Client: The target is a DUF3892 domain-containing protein from the Bacteroidota/Chlorobiota group: MAEYRISGVWKNSDGVITAYAFHTVTGPNKLTRAQKKTKAEAIATVELKGNHTITWLWNYKTSRFELGEKVTVVGTGNNKYLRSNPDNQLTDNLGHLINFDWIAP

The starting binder is an antibody Fv: VH: QVQLQQSAAELARPGASVKMSCKASGYNFIIDPLHWVKQRPGQGLEWIGYIFALVEFIEYNQNFKDKTTLTADKSSSTAYMQLNSLTSEDSAVYYCARFDPRYGLDYWGQGTLVTVSA VL: DIVLTQSPASLAVSLGQRATISCRASESLYRRGRVLFNWFQQTPGQPPKLLIYGASDLYSGVPARFSGSGSGTDFSLNIHPMEEDDTAMYFCQQAKKTPITFGGGTKLEIK

Predicted complex (target, then binder):
Amino acid sequence: MAEYRISGVWKNSDGVITAYAFHTVTGPNKLTRAQKKTKAEAIATVELKGNHTITWLWNYKTSRFELGEKVTVVGTGNNKYLRSNPDNQLTDNLGHLINFDWIAP
Amino acid sequence: QVQLQQSAAELARPGASVKMSCKASGYNFIIDPLHWVKQRPGQGLEWIGYIFALVEFIEYNQNFKDKTTLTADKSSSTAYMQLNSLTSEDSAVYYCARFDPRYGLDYWGQGTLVTVSA
Amino acid sequence: DIVLTQSPASLAVSLGQRATISCRASESLYRRGRVLFNWFQQTPGQPPKLLIYGASDLYSGVPARFSGSGSGTDFSLNIHPMEEDDTAMYFCQQAKKTPITFGGGTKLEIK
């Protein structure tokens, strides 16, 4: 059983998320540095039984991270994707995380 | 105004390690990535990698993954690069540079000269 | 890795004439409405200085005698009229993908 936080995303030319910035929880208030996971790696990590994944939101006004919402895998087969709002619209709430395409090419 | 102040020149022997610094001011060091570039005398520019201090994400050029270690101290707005197992091929000027989303590598430090000699 | 092939390696140009430096990328540098290609100038003992970003846009403080053109894979830097202060190394650079890569450089001198 492992606990993760997602802080940001990479997007392709069409604006589709292709990778995720993951942090592993290693203790009370302790996280690893961000590790880039491809979409396939992220899905495999989130859907593994016993794993628990939450968004980790940068608040620009307070300059602090805040815990966000639980991340789940939606869809089947090759149509799987990650979502942080499973009980509302079928929308990918992860697109508002830190966009790593703006930080480095 | 943006400034990147790099540490003084280093003279080292083969097999040693050196650690240099790049102190940022005049912009938000935490949310703008900091890149490192190598230039051997009379040669071109070779990208080493970057560090994004906010979440401590690091990406290395594969050619430098086993040679270099990038770190940052958010409280002092300072990035560090350590070079390990020095050889004569590591003798170069090493630059830090800020990456801006509009302009790219628009502000550069003055460079740190590393000389590796027996 | 995106390879940038810069030519010529060395160029001598008379004062007041036109200098043209070329750079070719191994793949298109277009991404999401932008061309991620830049030109840098480097004088001896100094760090590189950004001249042109987005293939054709002048960076702040750069004289209008510098111009960039091209799209896709083929790019040019033009300097007209050539002045003594323009003696330097010039590098092209792509910012579309990591590893960030640079052209091999062009040494530009007064003839």
């Amino acid at each position: 059983m492992a606990e993760y936080r997602i802080s940001g995303v990479w997007k392709n030319s069409d604006g589709v998320i292709t990778a995720y910035a993951f942090h592993t929880v290693t203790g009370p208030n302790k996280l690893t540095r961000a590790q880039k996971k491809t979409k396939a790696e992220a899905i495999a990590t989130v859907e593994l039984k016993g794993n628990h994944t939450i968004t980790w939101l940068w608040n620009y006004k307070t300059s602090r991270f805040e815990l966000g919402e639980k991340v789940t895998v939606v869809g089947t087969g090759n149509n799987k994707y990650l979502r942080s709002n499973p009980d509302n619209q079928l929308t990918d709430n992860l697109g508002h995380l830190i966009n790593f395409d703006w930080i480095a090419p | 105004q943006v400034q990147l102040q790099q540490s003084a020149a280093e003279l080292a022997r083969p097999g040693a390690s050196v650690k240099m610094s790049c102190k940022a001011s005049g912009y938000n060091f935490i949310i703008d990535p900091l890149h490192w570039v190598k230039q051997r005398p009379g040669q071109g520019l070779e990208w080493i990698g970057y560090i994004f201090a906010l979440v401590e994400f690091i990406e290395y050029n594969q050619n430098f993954k086993d040679k270099t270690t990038l770190t940052a101290d958010k409280s002092s707005s300072t990035a560090y690069m350590q070079l390990n197992s020095l050889t004569s091929e590591d003798s170069a000027v090493y630059y830090c540079a800020r990456f801006d989303p509009r302009y790219g590598l628009d502000y550069w430090g003055q460079g740190t000269l590393v000389t590796v000699s027996a | 890795d995106i390879v940038l092939t810069q030519s010529p390696a060395s160029l001598a140009v008379s004062l007041g004439q036109r200098a043209t430096i070329s750079c070719r990328a191994s793949e298109s540098l277009y991404r999401r409405g932008r061309v991620l290609f830049n030109w840098f100038q480097q004088t001896p003992g100094q760090p590189p200085k950004l001249l042109i970003y987005g293939a054709s846009d002048l960076y702040s403080g750069v004289p209008a005698r510098f111009s960039g053109s091209g799209s896709g894979t083929d790019f040019s830097l033009n300097i007209h009229p050539m002045e003594e202060d323009d003696t330097a190394m010039y590098f092209c650079q792509q910012a579309k993908k990591t590893p960030i890569t640079f052209g091999g450089g062009t040494k530009l001198e007064i003839k």

Where do they meet?

Consultant: The site combines strand residues such as Trp10, Trp58 and Phe65, a loop bearing Arg33 and Ala34, and the target's C-terminal stretch from Ile98 to Pro105, which includes a short helix. The antibody approaches with CDR-H2 and neighbouring loops. Numbering runs sequentially along each chain, without an antibody scheme. All structures and binding effects here are inferred by computation, not observed.

Client: VL Arg32, in CDR-L1, forms a salt bridge with target Asp101, hydrogen-bonds to the target backbone at Lys11 and Asn12, and rests against Ser13. Does binding suffer with R32N?

Consultant: No, it is predicted to improve, and this design becomes the current lead. The asparagine only grazes target Ser13, while VH Pro101 gains contact with target Trp102. The antibody may settle differently, but the local contacts don't explain the gain.

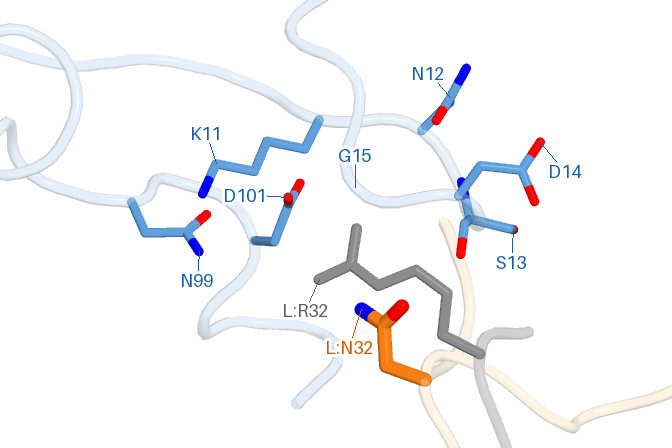
VL R32N, with the old side chain gray, the new one orange, and target residues including Lys11, Ser13 and Asp101 blue. Dashes in these pictures mark polar contacts in a single prediction; only those that persist from model to model count as bonds in the text.

Client: VH Phe52, in CDR-H2, lies against target Ile98 and Phe100. Is binding increased, decreased or unchanged by F52E?

Consultant: Greatly decreased, in the prediction. No reliable binding position emerges, probably because a charged carboxylate is costly to bury against two hydrophobic side chains.

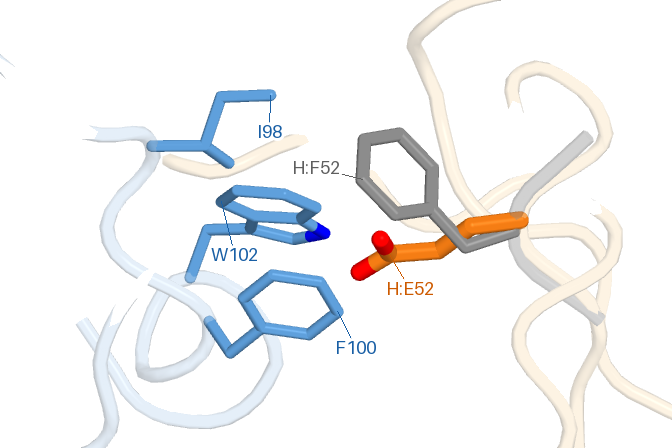
VH F52E, laid onto the earlier design's pose, with target Ile98, Phe100 and Trp102.

Client: VL Arg31 sits against target Asp101, pairs with its charge and hydrogen-bonds to the backbone of target Lys11. Does the R31Y design hold on as well?

Consultant: No, it is expected to hold on far less well, and its placement is uncertain. Tyrosine cannot supply the salt bridge, which may matter especially now that VL Arg32 is gone.

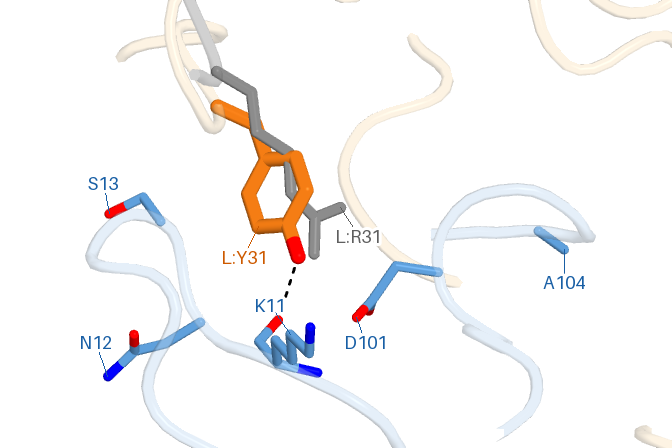
VL R31Y near target Lys11, Ser13 and Asp101.

Client: VH Leu54, in CDR-H2, nestles against target Trp58 and Phe65. Would L54Y bind better or worse than the current lead?

Consultant: Far worse, by prediction, with no dependable arrangement of the complex. A larger, stiffer side chain with a polar tip may fit this aromatic patch poorly.

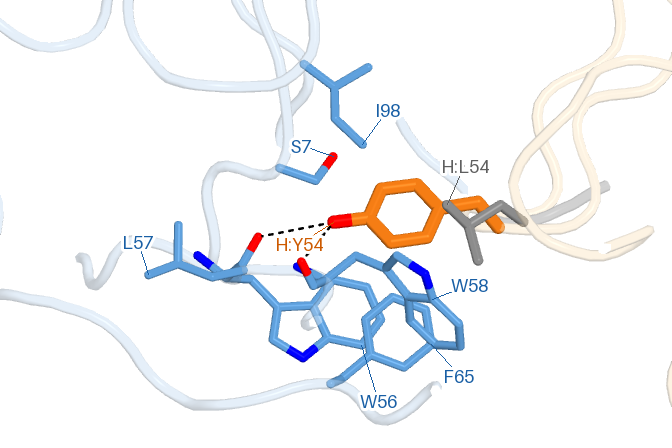
VH L54Y among target Trp56, Trp58, Phe65 and Ile98.

Client: VH Pro33, in CDR-H1, touches target Ile103. With P33T, does the antibody grip more firmly?

Consultant: Yes, much more firmly as modelled, and the replacement joins VL R32N in the current lead. Threonine keeps the contact and adds a hydrogen bond to the backbone of target Ile103. Elsewhere, VH Ile31 reaches target Tyr60, and VH Val55 leaves target Phe100. The new bond is a plausible cause, since proline has no hydrogen-bond donor.

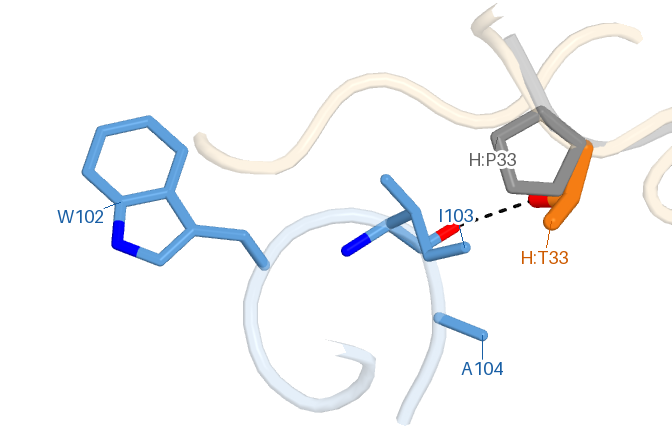
VH P33T beside target Trp102, Ile103 and Ala104.

Client: VH Phe99, in CDR-H3, covers target Ile103, Ala104 and Pro105. What do you predict for engagement with F99N?

Consultant: Much weaker engagement is expected. Asparagine finds no lasting contact. VH Val55 regains target Phe100, but VH Ile31, VH Pro101 and VL Thr98 lose target Tyr60, Trp102 and Pro105, respectively. A small polar residue probably cannot replace a broad ring against this nonpolar tail.

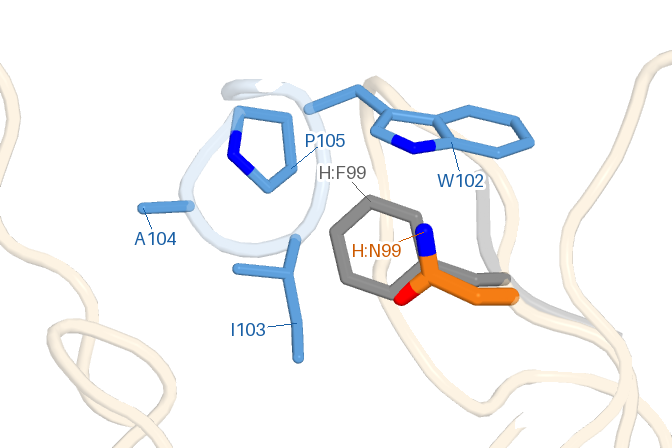
VH F99N with target residues Trp102 through Pro105.

Client: VH Pro101, also in CDR-H3, leans on target Trp102. If P101R is made, does binding suffer?

Consultant: No, computed binding improves, so the current lead takes this replacement too. Arginine touches the same tryptophan, and the contacts alone don't explain the gain. Its flat, charged tip may suit the ring, or removing proline may relax the loop.

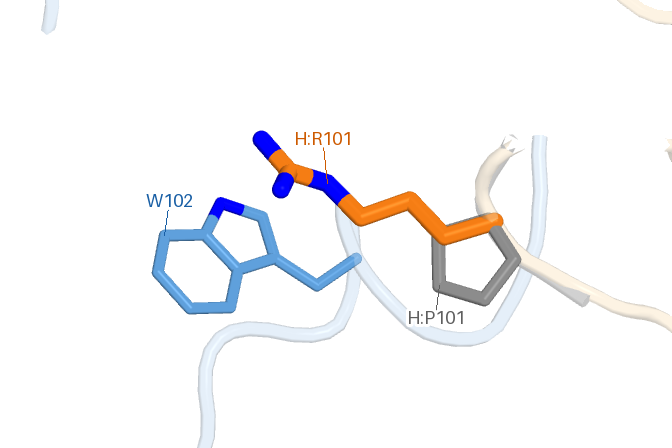
VH P101R next to target Trp102.

Client: VH Phe57, in CDR-H2, contacts target Trp10, Ala34, Lys36 and Phe100. How would you classify the effect of F57L?

Consultant: As a large decrease in predicted binding. Leucine keeps target Trp10 and Ala34 but misses Lys36 and Phe100. Some contacts appear elsewhere, yet VH Phe52 loses target Ile98, and VH Phe99 loses target Ile103 and Ala104. Leucine seems too small to span the pocket.

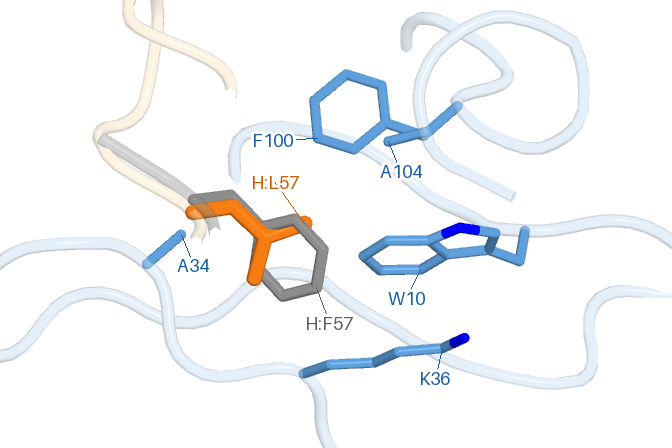
VH F57L among target Trp10, Ala34, Lys36 and Phe100.

Client: VH Leu54 still sits against target Trp58 and Phe65. Does the L54N design hold the target as well as before?

Consultant: No, its modelled hold is far weaker. Asparagine touches both rings, so the difference probably lies in chemistry: an amide gives up water there for little return. Together with the tyrosine result, this suggests a preference for a medium-sized, nonpolar side chain.

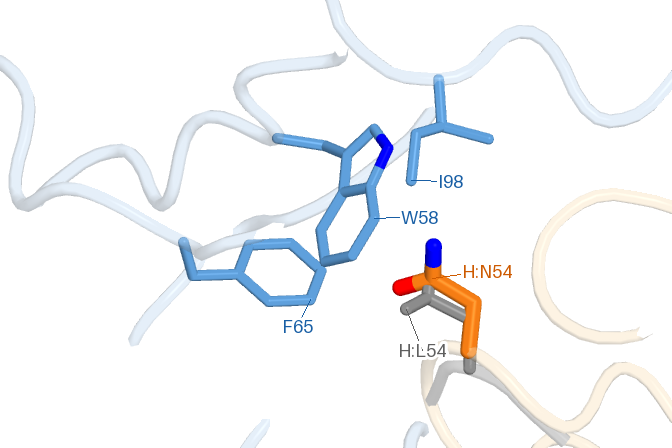
VH L54N with target Trp58, Phe65 and Ile98.

Client: And F99W, where VH Phe99 meets target Ile103, Ala104 and Pro105: better or worse than the current lead?

Consultant: Neither; predicted binding is about the same, and phenylalanine stays. Tryptophan covers the same residues. Given the asparagine result, a broad nonpolar face appears to be what counts.

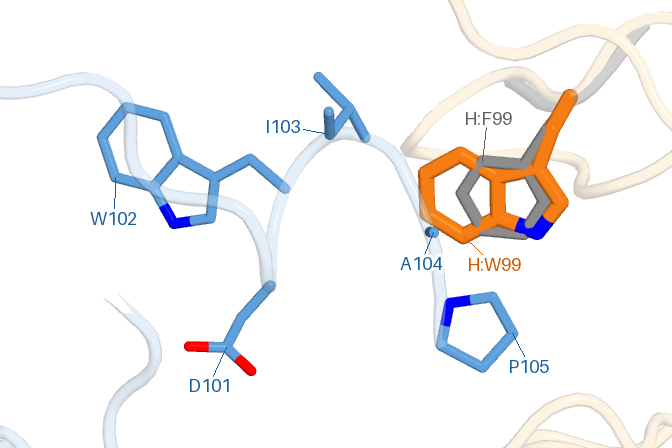
VH F99W alongside target residues Asp101 through Pro105.

Client: VH Glu56, in CDR-H2, lies along target Arg33. Would E56M give a firmer hold?

Consultant: No, the expected hold is about as firm as before, so glutamate remains. Methionine also lies along that arginine, suggesting that this contact depends little on negative charge.

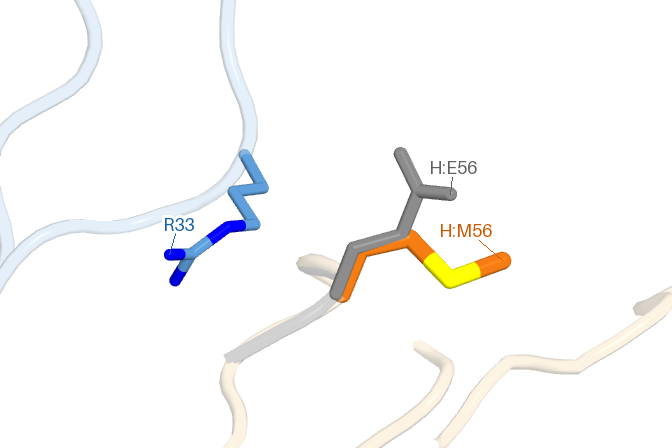
VH E56M beside target Arg33.

Client: Back at VH Phe57, amid target Trp10, Ala34, Lys36 and Phe100, what is the likely consequence of F57M?

Consultant: Engagement is predicted to be much weaker. Methionine retains only target Trp10. Despite gains elsewhere, VH Phe52, Val55 and Phe99 lose target Ile98, Phe65 and Ile103, respectively. As with leucine, hydrophobicity seems insufficient without the ring's size and shape.

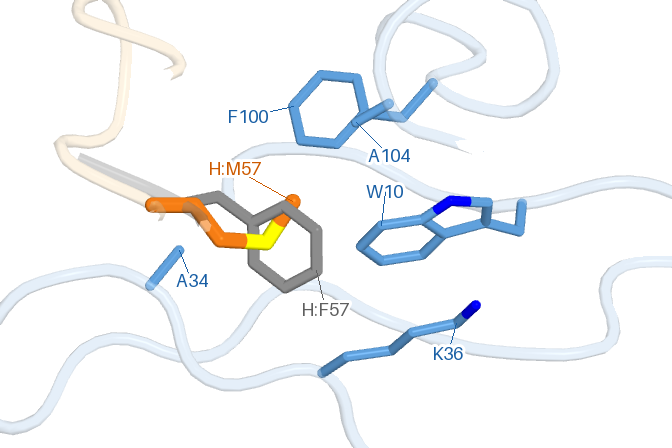
VH F57M with target Trp10, Ala34, Lys36 and Phe100.

Client: VH Arg101 rests on target Trp102. Would binding suffer with R101H?

Consultant: No, computed binding holds steady, and arginine is kept. Histidine maintains the contact and hydrogen-bonds to that tryptophan's backbone, while the VH Glu56 backbone bonds to target Arg33. These extra bonds bring no evident benefit. Since histidine is usually neutral, a full positive charge is probably unnecessary here.

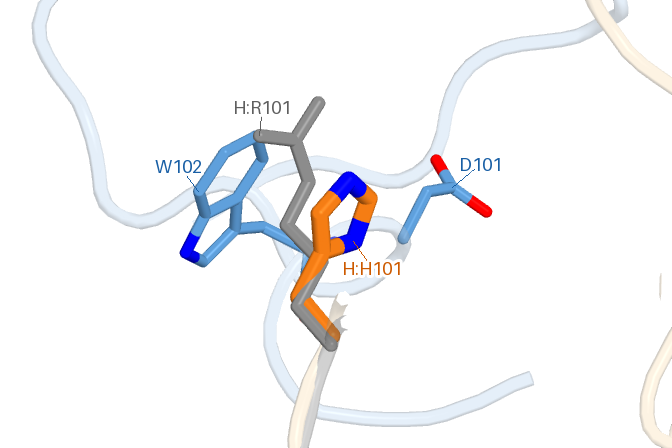
VH R101H near target Asp101 and Trp102.

Client: VH Phe52 now touches target Ile98, Phe100 and Ile103. Does F52L increase binding, decrease it or leave it unchanged?

Consultant: It sharply decreases predicted binding. Leucine reaches only target Phe100, and VH Ile31 loses target Trp58. With glutamate also disfavored, the position appears to need both nonpolar character and enough breadth to bridge the patch.

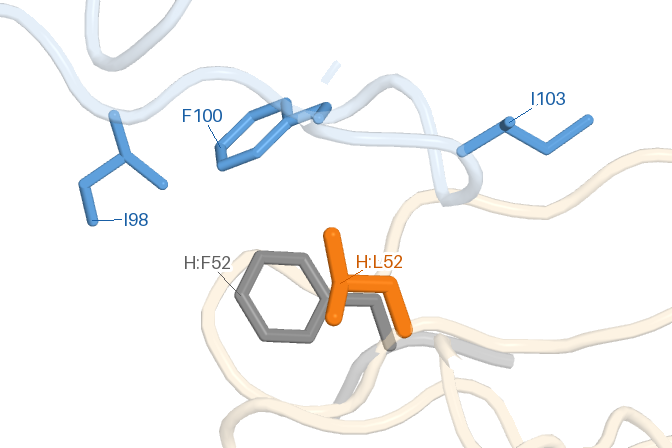
VH F52L facing target Ile98, Phe100 and Ile103.

Client: VH Tyr50, in CDR-H2, contacts target Ala104. Does Y50W bind better or worse than the current lead?

Consultant: Worse, as modelled, so tyrosine stays. Tryptophan keeps target Ala104 and adds Phe100, which leaves the loss unexplained by contacts. The larger ring may crowd its neighbours.

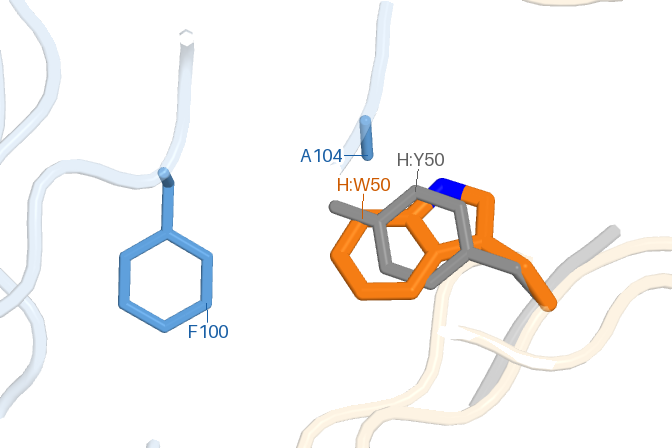
VH Y50W with target Phe100 and Ala104.

Client: Which design comes out best overall?

Consultant: The one carrying VH P33T/P101R and VL R32N. It is predicted to bind far better than the starting antibody, and its interface is modelled with confidence.

Its sequence is: VH: QVQLQQSAAELARPGASVKMSCKASGYNFIIDTLHWVKQRPGQGLEWIGYIFALVEFIEYNQNFKDKTTLTADKSSSTAYMQLNSLTSEDSAVYYCARFDRRYGLDYWGQGTLVTVSA VL: DIVLTQSPASLAVSLGQRATISCRASESLYRNGRVLFNWFQQTPGQPPKLLIYGASDLYSGVPARFSGSGSGTDFSLNIHPMEEDDTAMYFCQQAKKTPITFGGGTKLEIK

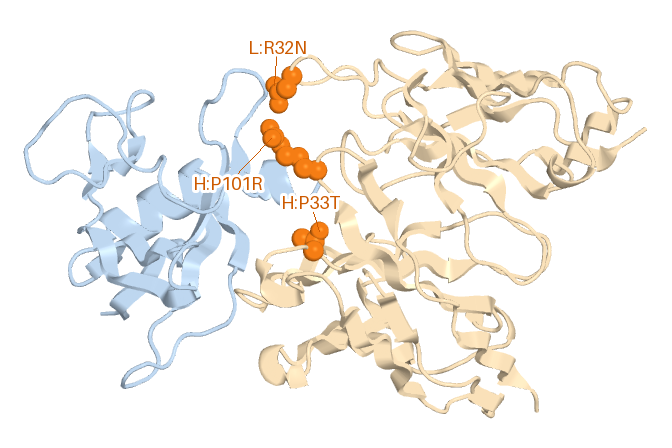
The whole final complex, with the target pale blue, the binder pale orange, and the side chains of VH P33T/P101R and VL R32N as orange spheres.

Client: What does this target want from a binder?

Consultant: The predictions favor a closely fitted hydrophobic core. In CDR-H2, that means phenylalanine at VH 52 across target Ile98, Phe100 and Ile103, phenylalanine at VH 57 between target Trp10 and Phe100, and leucine at VH 54 against target Trp58 and Phe65. At VH 99, either phenylalanine or tryptophan suits the target's tail.

Around that core, they favor threonine at VH 33 to bond with the target backbone, arginine at VL 31 to pair with target Asp101, asparagine over arginine at VL 32, and arginine or histidine over proline at VH 101. VH 56 accepts glutamate or methionine.

They argue against charged or small polar residues in the core, trading the rings at VH 52 and 57 for smaller hydrophobic chains, tyrosine at VL 31, and extra bulk at VH 50 or 54. Added contacts alone do not ensure stronger predicted binding.